Client: The target is a DUF1330 domain-containing protein from Mycolicibacterium: MNGERPDLEALSRLPADRPVVMVNLMKFTAQGRDGYQRYVDEATPHLKRIGARVRYAGDRRESVLGSDVWWDAIMVVEYPSPQAFIDMVTDPGYRDAHRLRNDALERHELIATTAWS

The starting nanobody is: QVQLQESGGGLVQAGGSLRLSCAASGTFDVFLYMGWYRQAPGKEREFVAAIKLLGRTDYADSVKGRFTISRDNAKNTVYLQMNSLKPEDTAVYYCAVEAFTGDRLGGPAYWGQGTQVTVSS

Here is the predicted structure of the unmutated complex.
Amino acid sequence: MNGERPDLEALSRLPADRPVVMVNLMKFTAQGRDGYQRYVDEATPHLKRIGARVRYAGDRRESVLGSDVWWDAIMVVEYPSPQAFIDMVTDPGYRDAHRLRNDALERHELIATTAWS
Amino acid sequence: QVQLQESGGGLVQAGGSLRLSCAASGTFDVFLYMGWYRQAPGKEREFVAAIKLLGRTDYADSVKGRFTISRDNAKNTVYLQMNSLKPEDTAVYYCAVEAFTGDRLGGPAYWGQGTQVTVSS
Repeated sequence: MNGERPDLEALSRLPADRPVVMVNLMKFTAQGRDGYQRYVDEATPHLKRIGARVRYAGDRRESVLGSDVWWDAIMVVEYPSPQAFIDMVTDPGYRDAHRLRNDALERHELIATTAWS
Repeated sequence: QVQLQESGGGLVQAGGSLRLSCAASGTFDVFLYMGWYRQAPGKEREFVAAIKLLGRTDYADSVKGRFTISRDNAKNTVYLQMNSLKPEDTAVYYCAVEAFTGDRLGGPAYWGQGTQVTVSS
């Protein structure tokens, strides 16, 4: 449960009137990149409808400082509010995209952040 | 908001090769889709090739095995390597992108002005 579905109560503790930037840390299954592209295709209409933006997406390359990390890729997505994210993930129409995402990932974390400025 | 600049077109003999480039600039974060379309005189614009966010590529049947799309995300540039060119590849080639800065839900949101490719026998 905790690793597969967003903690909606944690989101309710964020400032309701400010954007939330979600940091997605992802380790793909062996065929997971193709599956994740299918997730992106399915999720894009939902992201656009609620006004979300993918601000950054990239592969892990080198650990320049500190220890190695477990994740293969990072995706940073800005949502206009915590409620916008909740609306997307609770929409029954998003269910197929959510399943595609889960199937593509061996391990993942989704961390809510707010900008310093 | 997004400006696209194509380059690399020109005149080439049948069997030859060209490499098209499309550099994107302006206000944007991440492209969902970058691709190429073409339009021959008197014909409708047709899909050629696309590369999606995670690198999946799609090609029109007429160019499979001859054309290769690739990108350099650090330069916000997409490339189309065109090999074994035929006279029927003659067209204006347009770069197109989909980004979150537009309000469209499907298809490319931004288009370049096009670059001419002419393949002579």

Where is the site?

Consultant: It spans a helical stretch of the target from R33 to K48, the loop residue A52, and strand residues F28, R53 to A57 and M75. Numbering is sequential along each chain, not an antibody scheme. All structures and binding effects here are computed, not measured. The starting nanobody has no reliable pose, and each trial modifies the incumbent, the best design so far.

Client: Does the F100W, G107L variant outperform the starting design?

Consultant: Yes, it is predicted to, and becomes the incumbent. A pose emerges in which CDR3's W100 lies against target R53 and V54, and L107 against target K48. Arginine and lysine have long hydrocarbon stems, which plausibly suit these larger nonpolar side chains, though the credit is shared.

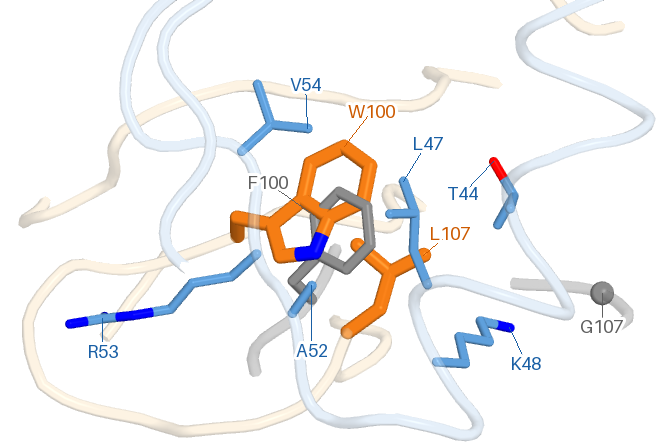
F100W and G107L near target K48, R53 and V54, with old side chains gray, new ones orange and target residues blue. The close-ups each come from a single predicted structure, whose polar contacts are dashed; the description keeps to bonds found in a majority of the models.

Client: How do K52R and R56S alter the interaction?

Consultant: The predicted interaction is greatly diminished, with no dependable pose. In the incumbent's CDR2, both residues touch target Q37, and K52 forms a salt bridge with target D41. Arginine keeps that charge, while serine shortens position 56, but their effects cannot be separated.

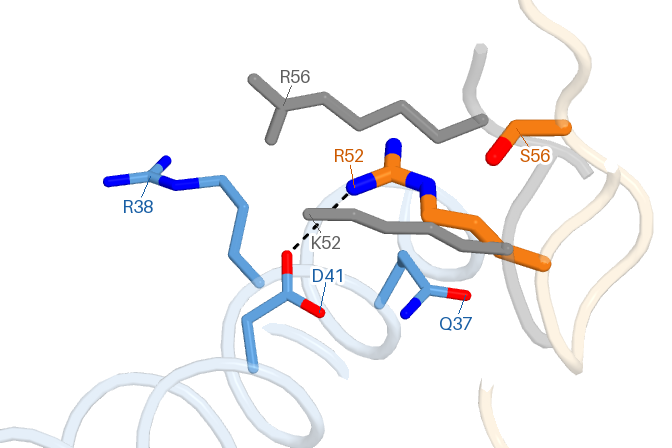
K52R and R56S with target Q37, R38 and D41.

Client: Would the L32S, K52R, R104H variant bind less well than the incumbent?

Consultant: Yes, far less well in the model, and its placement is uncertain. Alongside the change at the salt bridge, CDR1 loses the leucine resting on target T44, perhaps leaving a gap. Binder R104 only grazes target R53.

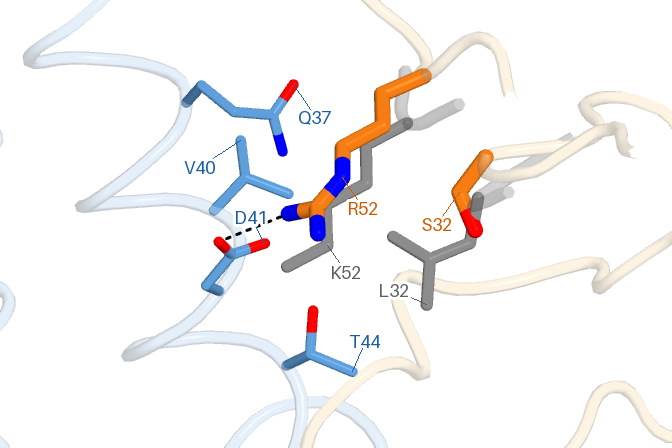
K52R and L32S with target Q37, D41 and T44.

Client: Is the V30I, L53S, R104E, L107D variant an improvement?

Consultant: No, it is a large predicted step backward, without a settled pose. The incumbent's V30 sits on target V54 and Y56, and its L53 makes a backbone hydrogen bond to target Q37. Aspartate at 107 could pair with target K48, but gives up leucine's nonpolar surface.

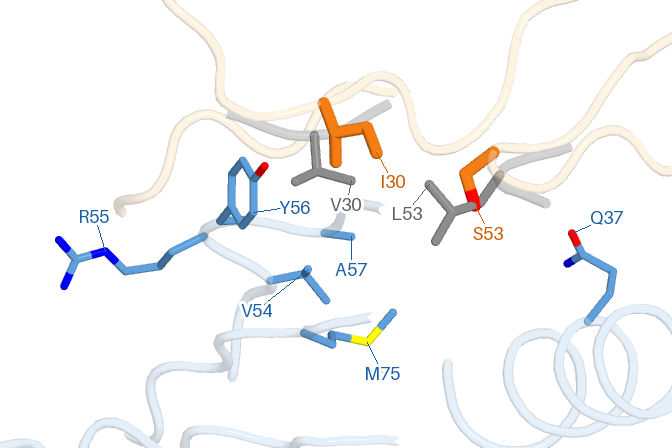
V30I and L53S, laid onto the earlier pose, with target Q37, V54 and Y56.

Client: Is it true that K52R with R104D leaves binding unaffected?

Consultant: No, predicted binding drops, and the pose becomes unreliable. Position 52 stays positive for target D41, and an acid at 104 might be expected to suit target R53, so the contacts do not explain this.

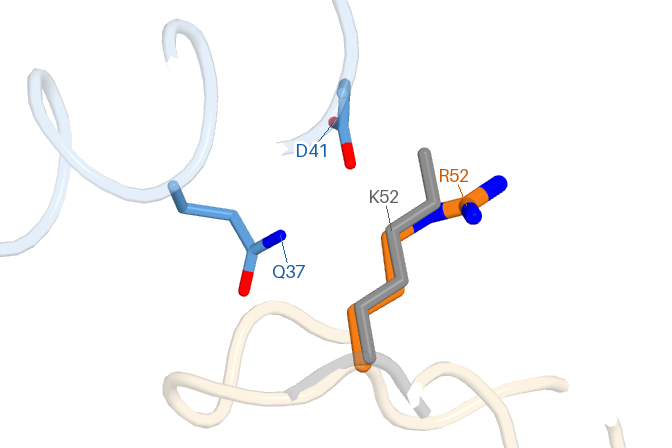
K52R with target Q37 and D41.

Client: Does the R56K, G102S, L107E variant outperform the incumbent?

Consultant: No, it is predicted to underperform badly, with no clear docking. The incumbent's R56 touches target Q37, and G102 makes a backbone hydrogen bond to target R53. Serine might restrict that backbone, while glutamate replaces the leucine against target K48.

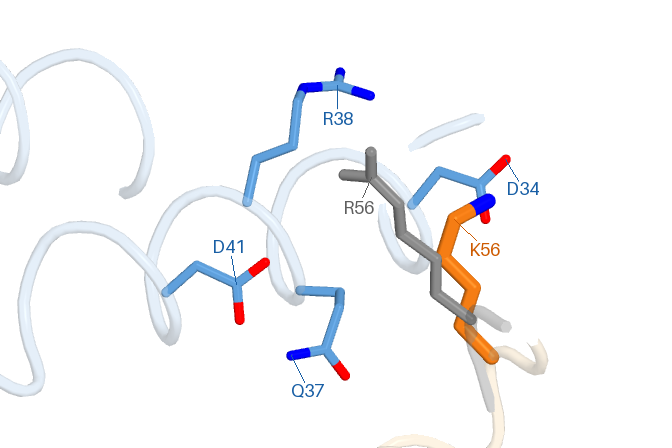
R56K with target D34, Q37 and R38.

Client: What do L32H and G102D do to the interaction?

Consultant: The modelled interaction is sharply diminished, and the pose dissolves. Histidine puts a polar ring where leucine meets target T44. Aspartate offers a charge to target R53, but may strain a loop shape that glycine allows.

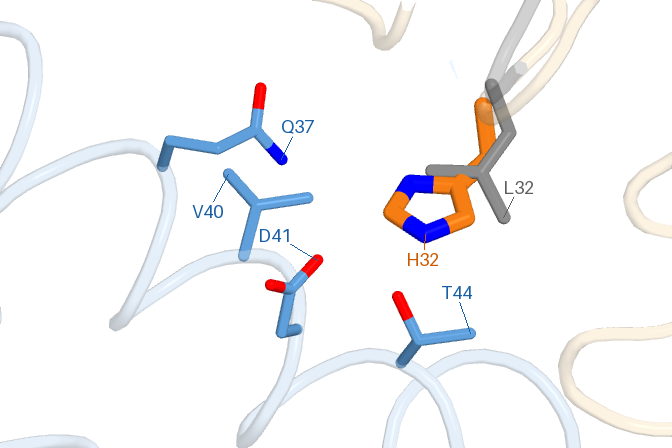
L32H with target V40, D41 and T44.

Client: Would the D29L, L54Y, L107W variant bind less well?

Consultant: Yes, much less well by prediction, with no trustworthy pose. It removes the acid beside target R55 and enlarges the residue on target K48. Binder L54 nestles against target Y36 and Q37, with a backbone hydrogen bond to the latter, and tyrosine may be too bulky there.

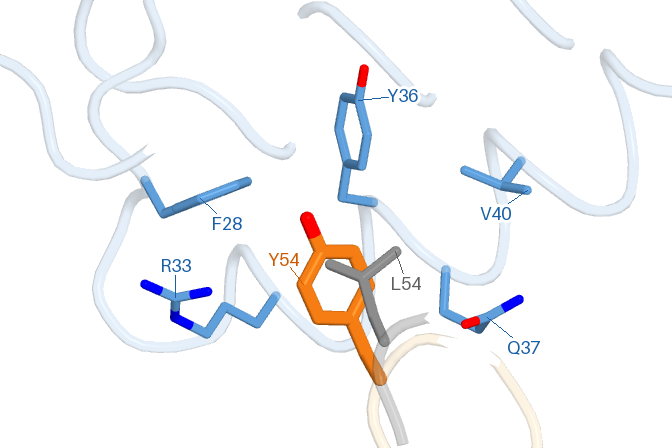
L54Y with target F28, Y36 and Q37.

Client: Is the L32F, L54K, G102N, D103E variant an improvement?

Consultant: No, it is a major computed step backward, and no firm pose remains. Lysine brings charge to the leucine's place beside target Y36, phenylalanine adds bulk at target T44, and the hydrogen-bonding glycine is replaced. Binder D103 only brushes target R53. No single culprit can be assigned.

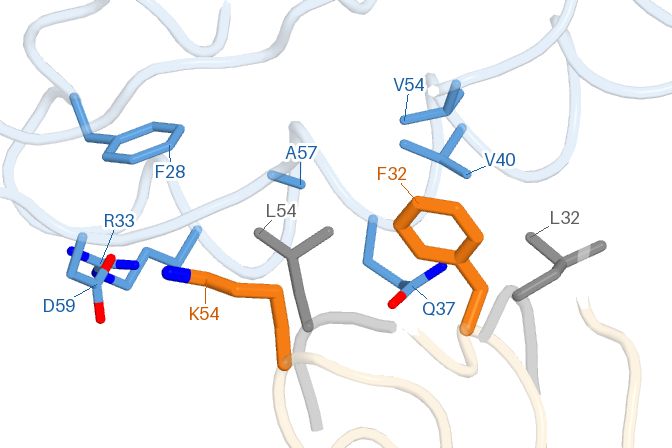
L54K and L32F, laid onto the earlier pose, with target F28, Q37 and V40.

Client: Would L32I, L53A, L54R and G55K leave binding unaffected?

Consultant: No, binding is expected to drop steeply, and the pose is lost. Besides reshaping the contact with target T44, this rewrites both CDR2 residues whose backbones bond to target Q37, plus the glycine skimming it. The new positive charges may also sit poorly near target R33.

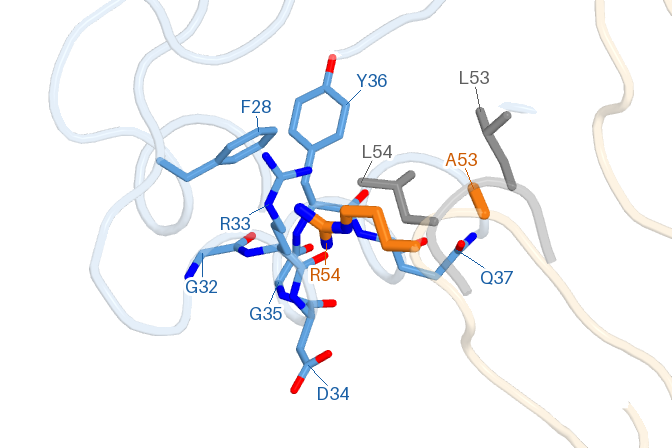
L54R and L53A, laid onto the earlier pose, with target R33, Y36 and Q37.

Client: Does the L32W, W100Q variant outperform the incumbent?

Consultant: No, it falls far short in the prediction and has no convincing placement. Glutamine cannot match tryptophan's broad face on target R53 and V54, and the new tryptophan may crowd target T44.

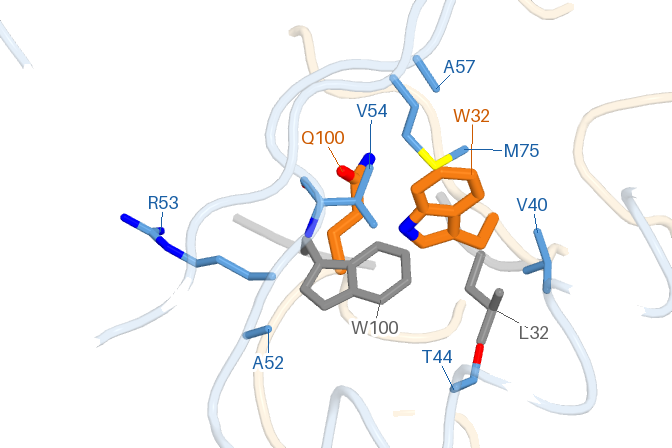
W100Q and L32W, laid onto the earlier pose, with target T44, R53 and V54.

Client: How do D29L and L53Y alter the interaction?

Consultant: It is heavily diminished in the model, leaving the pose undefined. Binder position 29 again loses its charge beside target R55, and a large ring at binder position 53 could disturb the backbone bond to target Q37.

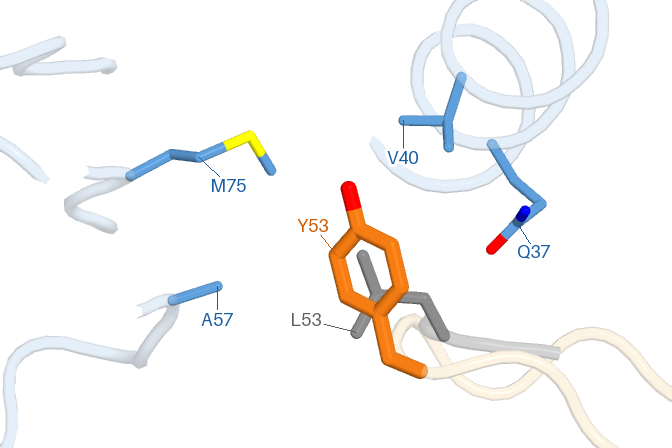
L53Y with target Q37, V40 and A57.

Client: Would the F31I, K52R, L105G variant bind less well?

Consultant: No, it is predicted to bind better and becomes the incumbent. Binder R52 keeps the contact with target Q37 and the salt bridge to D41, though it no longer packs against D41. Position 31 has no consistent target contact before or after, and 105 loses a faint touch on target R53. The contacts do not explain the gain; loop shape might. K52R, present in three losing trials, is evidently acceptable in this company.

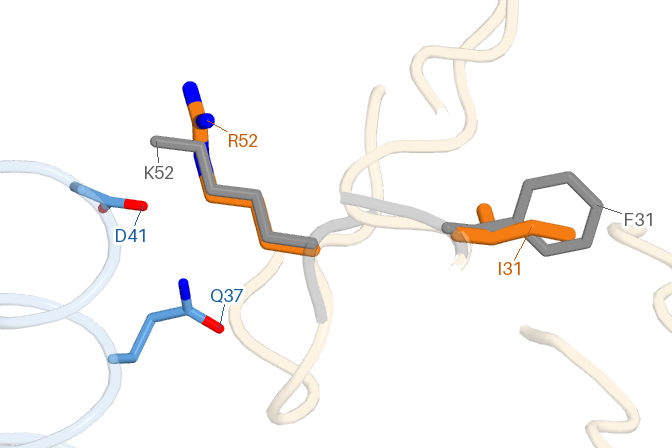
K52R and F31I with target Q37 and D41.

Client: Is the L32Q, R56V, R104D, P108S variant an improvement?

Consultant: Yes, a predicted improvement, and all four mutations carry forward. The incumbent's L32 only grazes target V40 and T44, whereas Q32 hydrogen-bonds to T44. Binder V56 keeps the contact with target Q37, adds D34, and removes a positive charge close to target R38, plausibly relieving repulsion. Position 104 still just brushes target R53, and 108 stays out of steady contact. Elsewhere, binder L53 gains target A57 and binder L54 gains target F28. No mutation earns the credit alone.

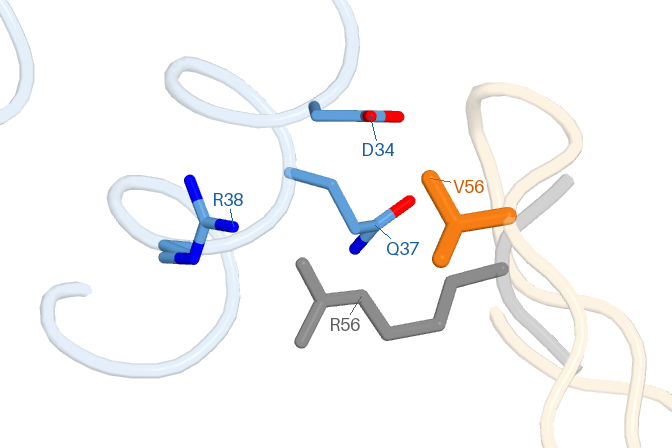
R56V with target D34, Q37 and R38.

Client: Is it true that V30Q with T101W leaves binding unaffected?

Consultant: No, predicted binding drops. Binder Q30 keeps valine's contacts with target V54 and Y56 and adds A57, including a hydrogen bond to its backbone. W101, like threonine, hardly reaches target R53. Binder L53 gains target V40, but binder V56 loses target D34. Burying a polar amide may cost more than the new bond repays, though the tryptophan could also be responsible.

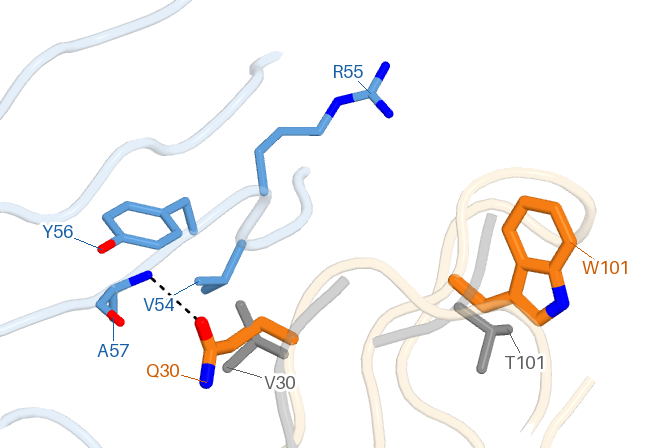
V30Q and T101W with target V54, Y56 and A57.

Client: Does the V56S, D58S variant outperform the incumbent?

Consultant: No, they are predicted to perform alike, so the incumbent stays. Serine at binder position 56 only skims target D34 and Q37, where valine packs, and position 58 makes no lasting contact either way. Valine's packing therefore seems dispensable, and serine, despite the earlier loss with R56S, is tolerated here.

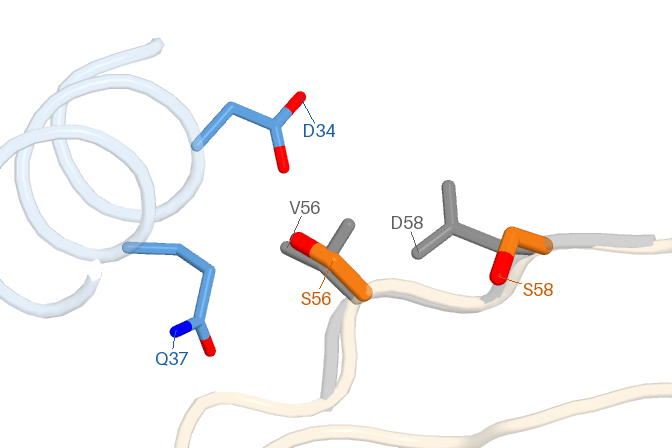
V56S and D58S with target D34 and Q37.

Client: What do V30F and T101Y do to the interaction?

Consultant: The computed interaction is greatly diminished, with no reliable pose. Phenylalanine may not fit where binder V30 meets target V54 and Y56. Yet both trials pairing these positions also put an aromatic at 101, on the fringe of target R53, so the blame remains open.

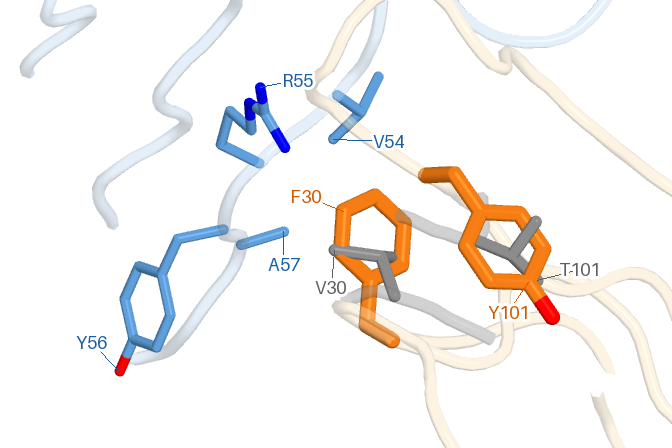
V30F and T101Y, laid onto the earlier pose, with target V54, R55 and Y56.

Client: Which design is best overall?

Consultant: The one from the L32Q, R56V, R104D, P108S trial, which also carries F31I, K52R, W100 in place of phenylalanine, L105G and G107L. It is predicted to bind far better than the start, with moderate confidence in the interface.

Its sequence is: QVQLQESGGGLVQAGGSLRLSCAASGTFDVIQYMGWYRQAPGKEREFVAAIRLLGVTDYADSVKGRFTISRDNAKNTVYLQMNSLKPEDTAVYYCAVEAWTGDDGGLSAYWGQGTQVTVSS

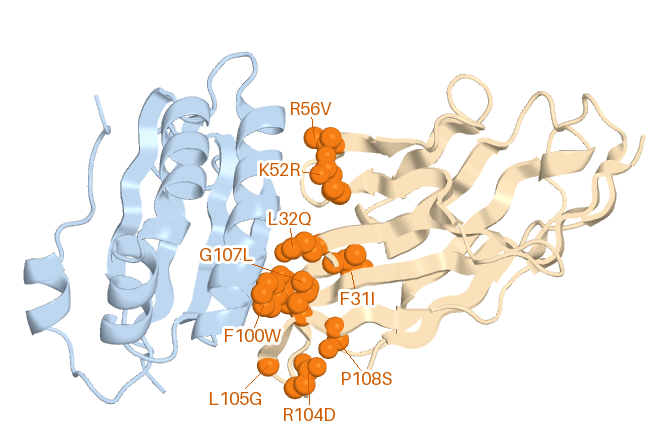
The final complex, with the target pale blue, the binder pale orange and side chains that differ from the start as orange spheres.

Client: What does this target want from a binder?

Consultant: The predictions favor contacts from all three loops. In CDR1, they favor an acid at 29 for a salt bridge with target R55, a compact valine at 30 on target V54 and Y56, and glutamine at 32 to hydrogen-bond with target T44.

In CDR2, they favor a positive residue at 52 for target D41, and leucines at 53 and 54, whose backbones bond to target Q37 while they pack on target A57, F28 and Y36. A small neutral residue suits 56, near target R38.

In CDR3, they favor tryptophan at 100 across target L47, R53 and V54, and leucine at 107 against target K48.

They disfavor replacing those CDR2 leucines or G102, enlarging 30 and 101 together, and putting acids or tryptophan at 107. Every trial combines mutations, so these preferences are inferences, and a mutation that loses in one combination can belong to a winner in another.